Student: The target is a DUF4376 domain-containing protein from Nitrosomonas sp.

Target sequence: MKIIKRQSDNVVIFAGNDLVLDGDGCRGAGWQFRNIDPNDLTLETVDSIPGQFVGGGWSYIDGVWTGNAIADQVILPAKRAEKIAQFTALATAANFAAIEYLGHTWRADSASQGLLAQVLAIGSVPENMYWRDSSDTPHAMTYADLQGLGAAILARGLAADNNLMTKTAAVNEATTAEGIDAIAW

Starting minibinder: MSDKRDFELVLTTEDGTEVVYSAAVSVDDIDEETGKAVITFENEEHGSVTLTLSEPTLVALLRR

In silico complex, binder last:
């Protein structure tokens, strides 16, 4: 792997295996820039380059790569996307986790919410209606009790969605990798 | 009064033909918000090629 960098500040502008620097310009595989002054440029061989390499975003000295603000611009979108995906997973987990209601723990996964919605859509339940908790123990439940369970699930899901919107906005407003990392759920 | 300068970008086709594209470029082409310039190099016969160059890269290429 080769690099062309500025001698004055060691900022790397090109990286590639086939780089050539001469008195007329710099070139690589299938391309060339002409009409440049190579006096501040130098060609070096390196073992590797940063995975997020962008010309002008990194300096290189004796095996050490250092990123600058330009490199950060390339890195930040990926960090934002990763953090937002983590928060989205947490909101989803909160929406489908088991829920405490009326002194018992109830399943609230997608299938359980679907069944509850079907029952509530009927508009009434038989006398002696029951609902099984997360351990499959039946408990007597009225229609109003089941409405309350549905309302509790909805309220929790809305709170998680609101937190997701708030945290997503904070992630998108952050201007540093450290700032993104500091945002908690 | 931009100090525009002609850049030449040479691309080699699969059959080994070199095509010279040109652009008139200055440091004023750098977008202040991104620190980058979007440069379109043109050839009358072969069309155009667009590159995004960072400020340090553009400055290095524009010198002298």
């Amino acid at each position: 792997m080769k690099i062309i960098k500025r001698q004055s500040d060691n900022v790397v502008i090109f990286a590639g295996n086939d780089l050539v620097l001469d008195g007329d310009g710099c070139r690589g595989a299938g391309w060339q820039f002409r009409n440049i002054d190579p006096n501040d440029l130098t060609l070096e061989t390196v073992d590797s380059i940063p995975g997020q390499f962008v010309g002008g975003g990194w300096s290189y000295i004796d095996g050490v790569w250092t990123g600058n603000a330009i490199a950060d611009q390339v890195i930040l979108p990926a960090k934002r996307a990763e953090k937002i995906a983590q928060f989205t997973a947490l909101a989803t987990a909160a929406n489908f986790a088991a829920i405490e209601y009326l002194g018992h723990t109830w399943r609230a996964d997608s299938a359980s919410q679907g069944l509850l919605a079907q029952v509530l859509a009927i508009g009434s339940v038989p006398e002696n209606m029951y609902w099984r908790d997360s351990s499959d123990t039946p408990h007597a439940m009225t229609y109003a009790d089941l409405q309350g369970l549905g309302a509790a699930i909805l309220a929790r899901g809305l709170a998680a969605d609101n937190n997701l919107m708030t945290k997503t906005a904070a992630v998108n407003e952050a201007t540093t990798a450290e700032g993104i990392d500091a945002i908690a759920w | 009064m931009s100090d525009k300068r002609d850049f030449e970008l040479v691309l080699t086709t699969e059959d080994g033909t070199e095509v010279v594209y040109s652009a008139a470029v200055s440091v004023d082409d750098i977008d202040e918000e991104t620190g980058k310039a979007v440069i379109t190099f043109e050839n009358e016969e072969h069309g155009s090629v667009t590159l995004t160059l960072s400020e340090p890269t553009l400055v290095a290429l524009l010198r002298r």

All structures and outcomes here are computed predictions, not laboratory measurements.

What does Leu9Met + Leu51Ser + Arg64Met do to the binder? Both leucines rest against target Phe33, and Arg64 forms a salt bridge with target Asp37.

Tutor: The mutant ranks far lower than the starting design, which remains the incumbent. No reliable bound arrangement emerges. Poorer cover for target Phe33 and the lost charge pair could both contribute.

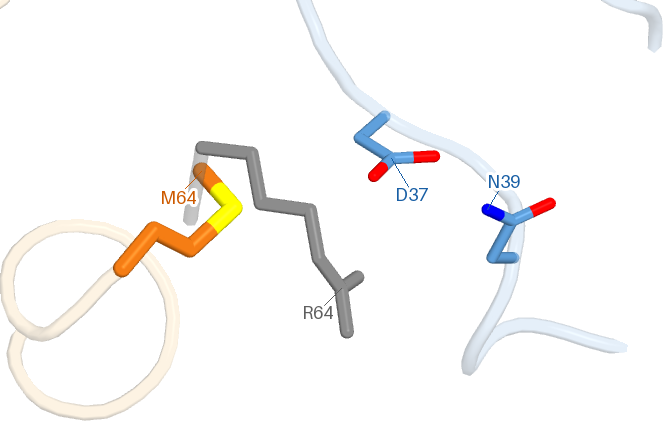
Arg64Met overlaid on the incumbent's pose near target Asp37 and Asn39, with the old side chain gray, the new orange and target residues blue. Each close-up shows one of several predicted models, with close polar atoms joined by dashes; the discussion ignores those that don't recur across predictions.

Student: And Pro56Ala + Val59Leu + Arg64Phe? In the binder's helix, Pro56 contacts target Val11, Gly56 and Ile70, and its backbone hydrogen-bonds to target Arg6, which binder Val59 grazes. Arg64 pairs with target Asp37.

Tutor: The modelled interaction gets much weaker, and the binder's placement becomes uncertain. Alanine may leave the proline's niche underfilled, and phenylalanine cannot form a salt bridge.

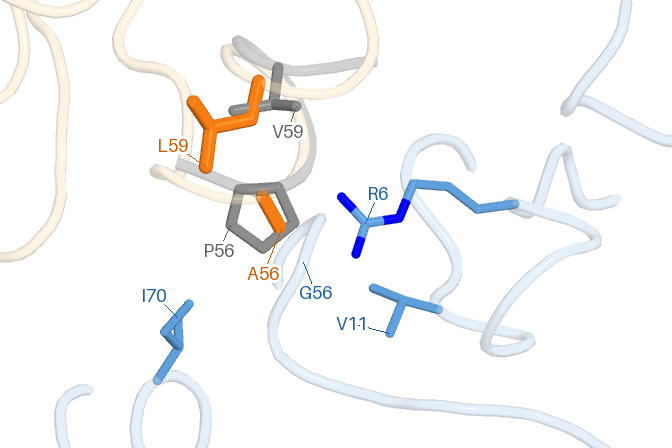
Pro56Ala + Val59Leu overlaid on the incumbent's pose, with target Arg6, Val11, Gly56 and Ile70.

Student: What about Asp6Asn + Phe41Leu + Arg64Leu? Asp6's backbone hydrogen-bonds to target Asn35, Phe41 meets target Phe33, and Arg64 has its salt bridge.

Tutor: This is expected to hurt badly, leaving no dependable pose. Every mutant so far removes binder Arg64, but always alongside other mutations, so its own importance is unresolved.

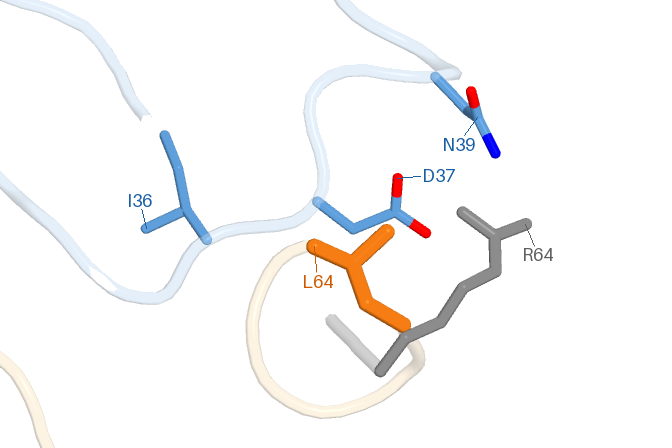
Arg64Leu overlaid on the incumbent's pose near target Ile36, Asp37 and Asn39.

Student: How does Val10Glu fare? Val10 pairs backbone to backbone with target Gln32 and leans against target Arg34.

Tutor: It ranks far lower, with no convincing complex. Glutamate beside arginine looks attractive, but valine's beta-branched side chain favors a strand, which probably matters more where the two backbones pair.

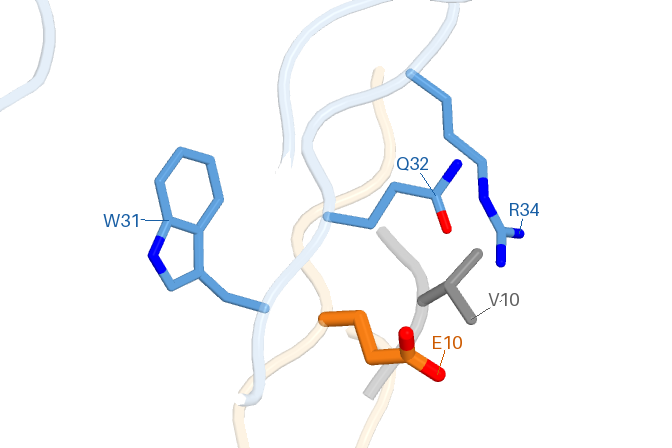
Val10Glu beside target Trp31, Gln32 and Arg34.

Student: And Val10Asn + Thr34Ser + Pro56Asp? Val10 pairs with the target strand, Thr34's backbone hydrogen-bonds to target Gln73, and Pro56 nestles against target Val11 and Ile70.

Tutor: Together they are predicted to impair binding severely. The binder finds no clear position, perhaps because asparagine suits strands poorly and aspartate brings charge into a nonpolar patch.

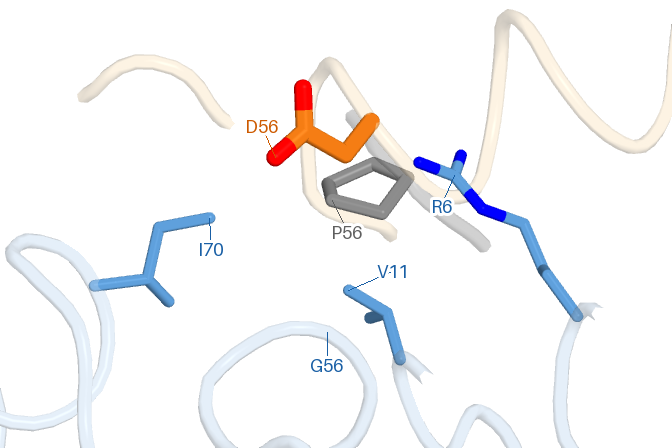
Pro56Asp overlaid on the incumbent's pose among target Arg6, Val11, Gly56 and Ile70.

Student: What happens with Leu61Gln? This helix leucine touches target Phe14, Phe33 and Ile36.

Tutor: The mutant is expected to be a much weaker binder, and its pose is unreliable. Those three neighbors are hydrophobic, so burying a polar amide among them is probably costly.

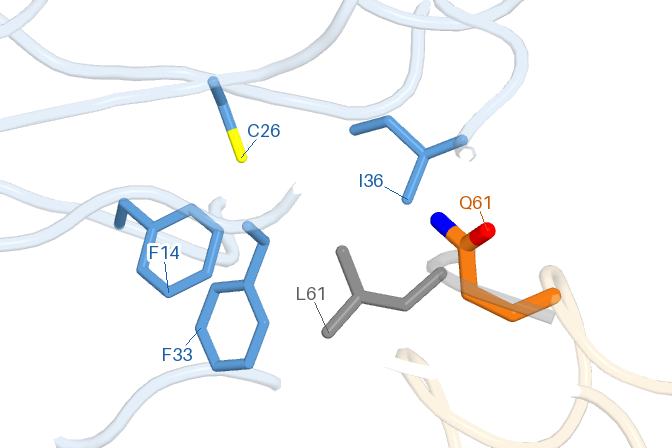
Leu61Gln overlaid on the incumbent's pose among target Phe14, Cys26, Phe33 and Ile36.

Student: What of Val10Ser + Glu33Arg + Arg64Glu? Val10 contacts target Gln32 and Arg34, Glu33 has no lasting partner, and Arg64 pairs with target Asp37.

Tutor: It ranks far lower, without a trustworthy placement. Serine may loosen the strand pairing, while Glu64 could repel target Asp37.

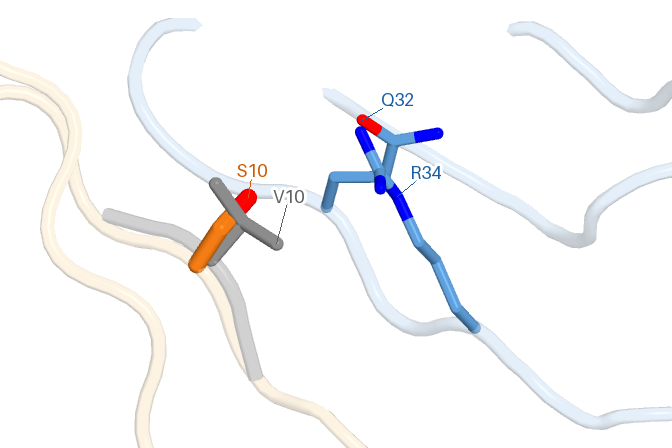
Val10Ser beside target Gln32 and Arg34.

Student: And Val27Arg + Gly35Arg + Thr57Val? The first two sit in loops without steady target contacts, while helix residue Thr57 touches target Ile13.

Tutor: The modelled interaction gets much stronger, and this becomes the incumbent. Val57 contacts target Ile13, Phe14 and Gly55, Arg35 lies against target Ile70, and Arg27 finds no partner. Swapping threonine's hydroxyl for a methyl plausibly suits the hydrophobic patch, though no mutation can be credited individually.

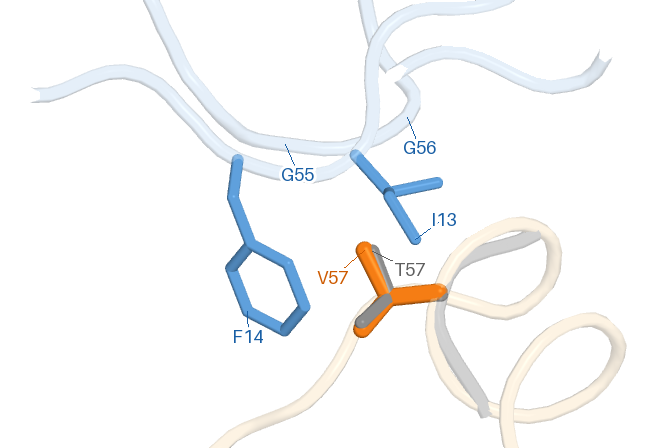
Thr57Val with target Ile13, Phe14, Gly55 and Gly56.

Student: What does Ser54Gly do to that design? Ser54 hydrogen-bonds to the backbone of target Gly55 and touches target Ile70.

Tutor: It is expected to hurt greatly, and the complex becomes uncertain. Glycine removes the hydroxyl and makes the strand more flexible; either could explain the loss.

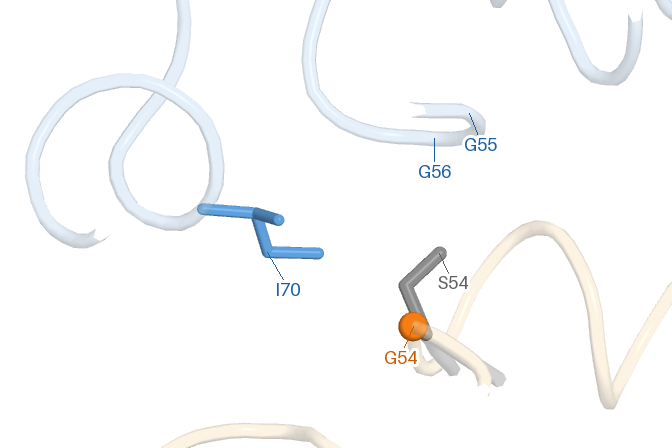
Ser54Gly near target Gly55, Gly56 and Ile70.

Student: How about Lys4Pro + Arg35Glu + Arg63Ala? Lys4 has no stable contact, Arg35 rests on target Ile70, and Arg63 forms a salt bridge with target Asp40.

Tutor: This mutant ranks far lower. Glu35 only brushes target Ile70, and Ala63 loses the bridge, just grazing target Asp37. Binder Thr34 also loses its bond to target Gln73, and binder Pro56 and Ala60 lose contacts with target Arg6, suggesting a wider loosening.

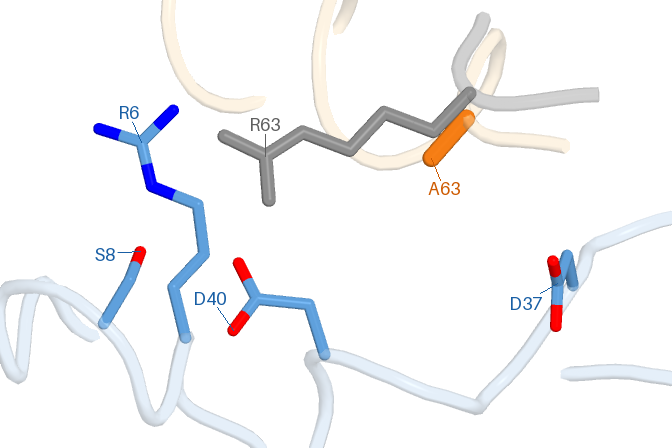
Arg63Ala with target Arg6, Ser8, Asp37 and Asp40.

Student: And Glu32Asp, at a loop position with no regular target contact?

Tutor: The ranking is essentially unchanged, so the incumbent stays. Aspartate keeps the charge and likewise finds no partner.

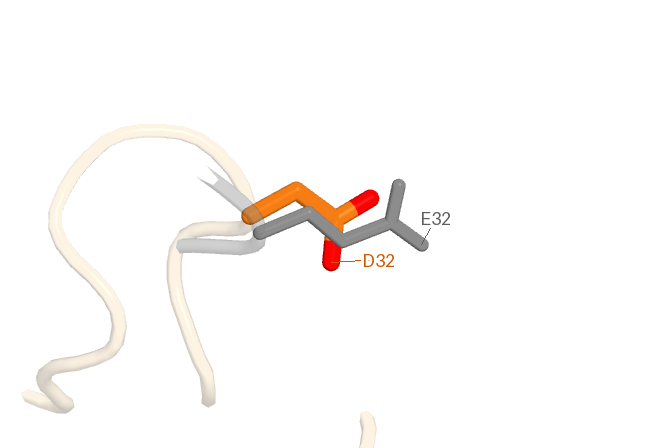
Glu32Asp, with no target residue close enough to draw.

Student: What about Val10Ile + Phe41Val + Leu51Asp? Val10 lies along target Gln32 and Arg34, while Phe41 and Leu51 both touch target Phe33.

Tutor: The modelled interaction gets weaker. Ile10, also beta-branched, keeps the pairing and adds packing against target Gln32. However, Val41 and Asp51 both miss target Phe33, a likely cost. Binder Arg63 gains contact with target Asn35 but loses its bridge to target Asp40, and binder Ala60 leaves target Arg6.

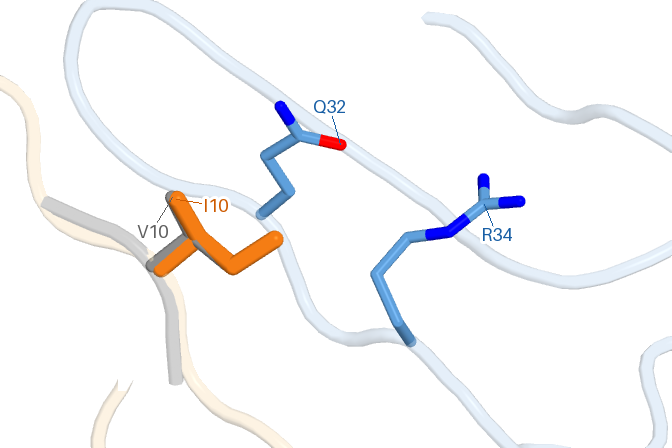
Val10Ile beside target Gln32 and Arg34.

Student: And Val10Ala + Pro56Ile + Leu61Tyr? These replace the strand-pairing valine, the proline by target Ile70 and the leucine against target Phe33 and Ile36.

Tutor: A much weaker binder is expected, with no well-defined pose. Hydrophobic character alone seems insufficient: alanine favors strands less, and the larger replacements may crowd the helix's contact surface.

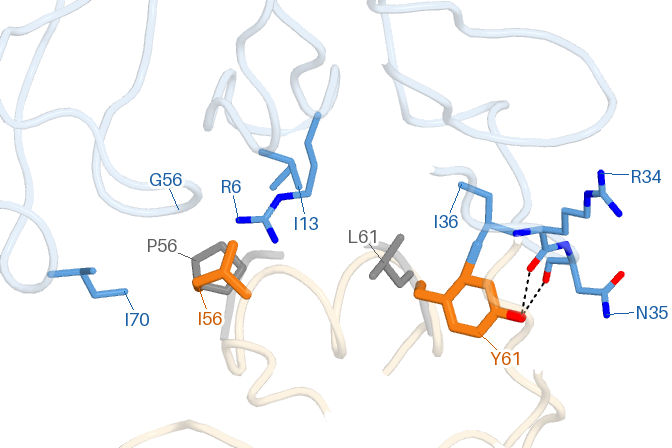
Pro56Ile + Leu61Tyr with target residues including Arg6, Ile13, Ile36 and Ile70.

Student: What does Lys4Pro do alone? Lys4 makes no persistent target contact.

Tutor: It ranks about level and is not kept. Pro4 makes none either, which suggests that Arg35Glu, Arg63Ala or both drove the earlier triple's decline.

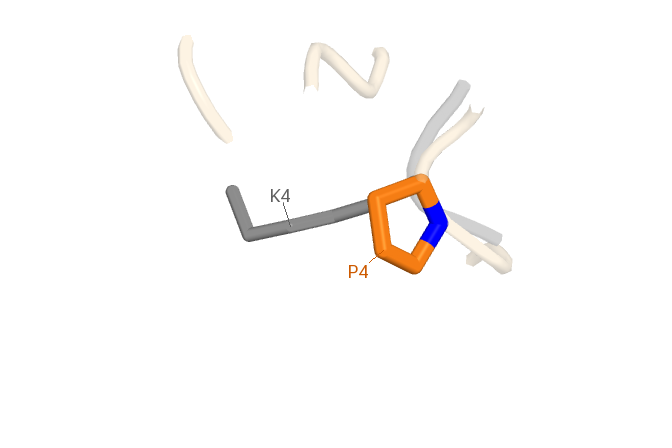
Lys4Pro, with no target residue near enough to show.

Student: How does Lys36Phe + Val59Glu + Ala60Val fare? Lys36 skims target Gln73, Val59 grazes target Arg6, and Ala60 touches target Arg6 and Ile13.

Tutor: It is predicted to improve binding and becomes the incumbent. Phe36 covers target Val54 and Ile70, Glu59 forms a salt bridge with target Arg6, and Val60 additionally reaches target Leu41. Together these apparently outweigh two losses: binder Pro56's hydrogen bond to target Arg6 and binder Leu61's contact with target Phe14.

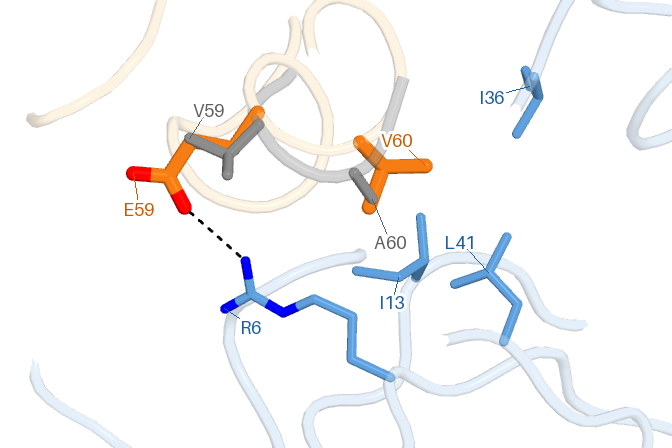
Val59Glu + Ala60Val with target Arg6, Ile13, Ile36 and Leu41.

Student: And Val20Ile? Val20 only just reaches target Arg34.

Tutor: Predicted binding holds steady, and the incumbent stays. Ile20's contact is equally marginal, although binder Arg63 no longer sits near the like-charged target Arg6.

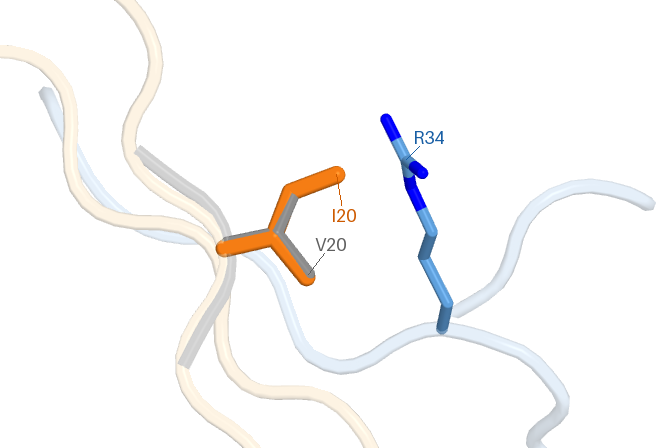
Val20Ile near target Arg34.

Student: What about Phe7Leu? Phe7, on the pairing strand, lightly brushes target Arg34 and Asn35.

Tutor: It ranks higher and becomes the incumbent, yet Leu7 has no steady target contact. Binder Arg63 is again clear of target Arg6, but that brings no gain with Val20Ile, so the contacts don't explain this result.

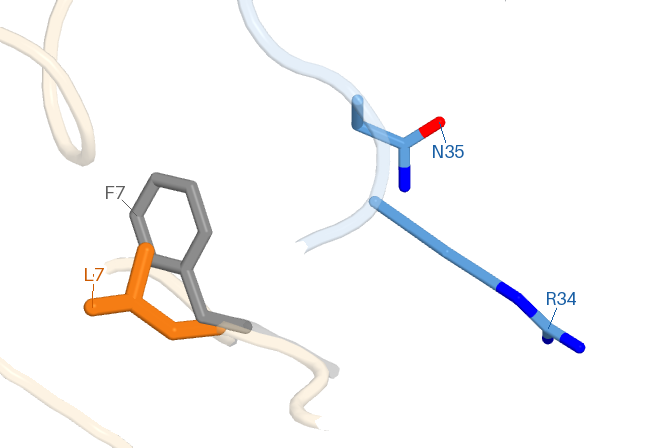
Phe7Leu near target Arg34 and Asn35.

Student: And Val57Ile? Val57 sits against target Ile13, Phe14 and Gly55.

Tutor: It is expected to make little difference and is not carried forward. Ile57 keeps the same partners, and binder Pro56 gains contact with target Val11. The site seems to accept either branched hydrophobic residue.

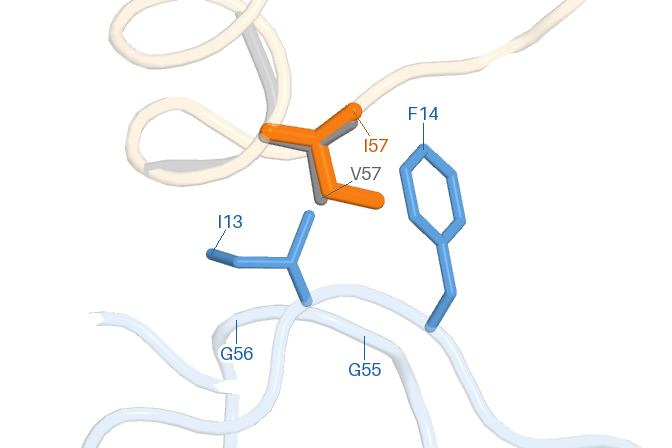
Val57Ile with target Ile13, Phe14, Gly55 and Gly56.

Student: Which design is best overall, and what does this target want?

Tutor: The best carries Phe7Leu + Val27Arg + Gly35Arg + Lys36Phe + Thr57Val + Val59Glu + Ala60Val. It ranks far higher than the start, with a confidently predicted interface.

Final sequence: MSDKRDLELVLTTEDGTEVVYSAAVSRDDIDEETRFAVITFENEEHGSVTLTLSEPVLEVLLRR

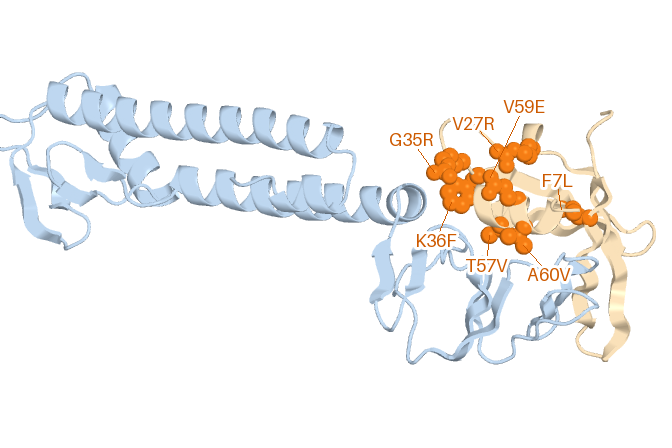
The final complex, with the target pale blue, the binder pale orange and side chains that differ from the start as orange spheres.

The predictions favor a binder strand whose Glu8, Val10 and Thr12 pair with the backbone of target Arg34, Gln32 and Gly30, probably best with a beta-branched residue at position 10. They also favor hydrophobic cover: binder Leu9, Phe41 and Leu61 around target Phe33, valine or isoleucine at 57 and Val60 against target Ile13, and binder Phe36 and Pro56 on target Ile70, joined by binder Arg35.

Around that core, the favored design hydrogen-bonds its Ser54 to target Gly55 and matches charges, placing its Glu59 by target Arg6 and its Arg63 by target Asp37 and Asp40.

Single mutations argue most clearly against glutamate at binder position 10, glycine at 54 and glutamine at 61. Combined mutations suggest, less firmly, that a design should avoid uncovering target Phe33, replacing binder Pro56 or removing the binder's terminal arginines.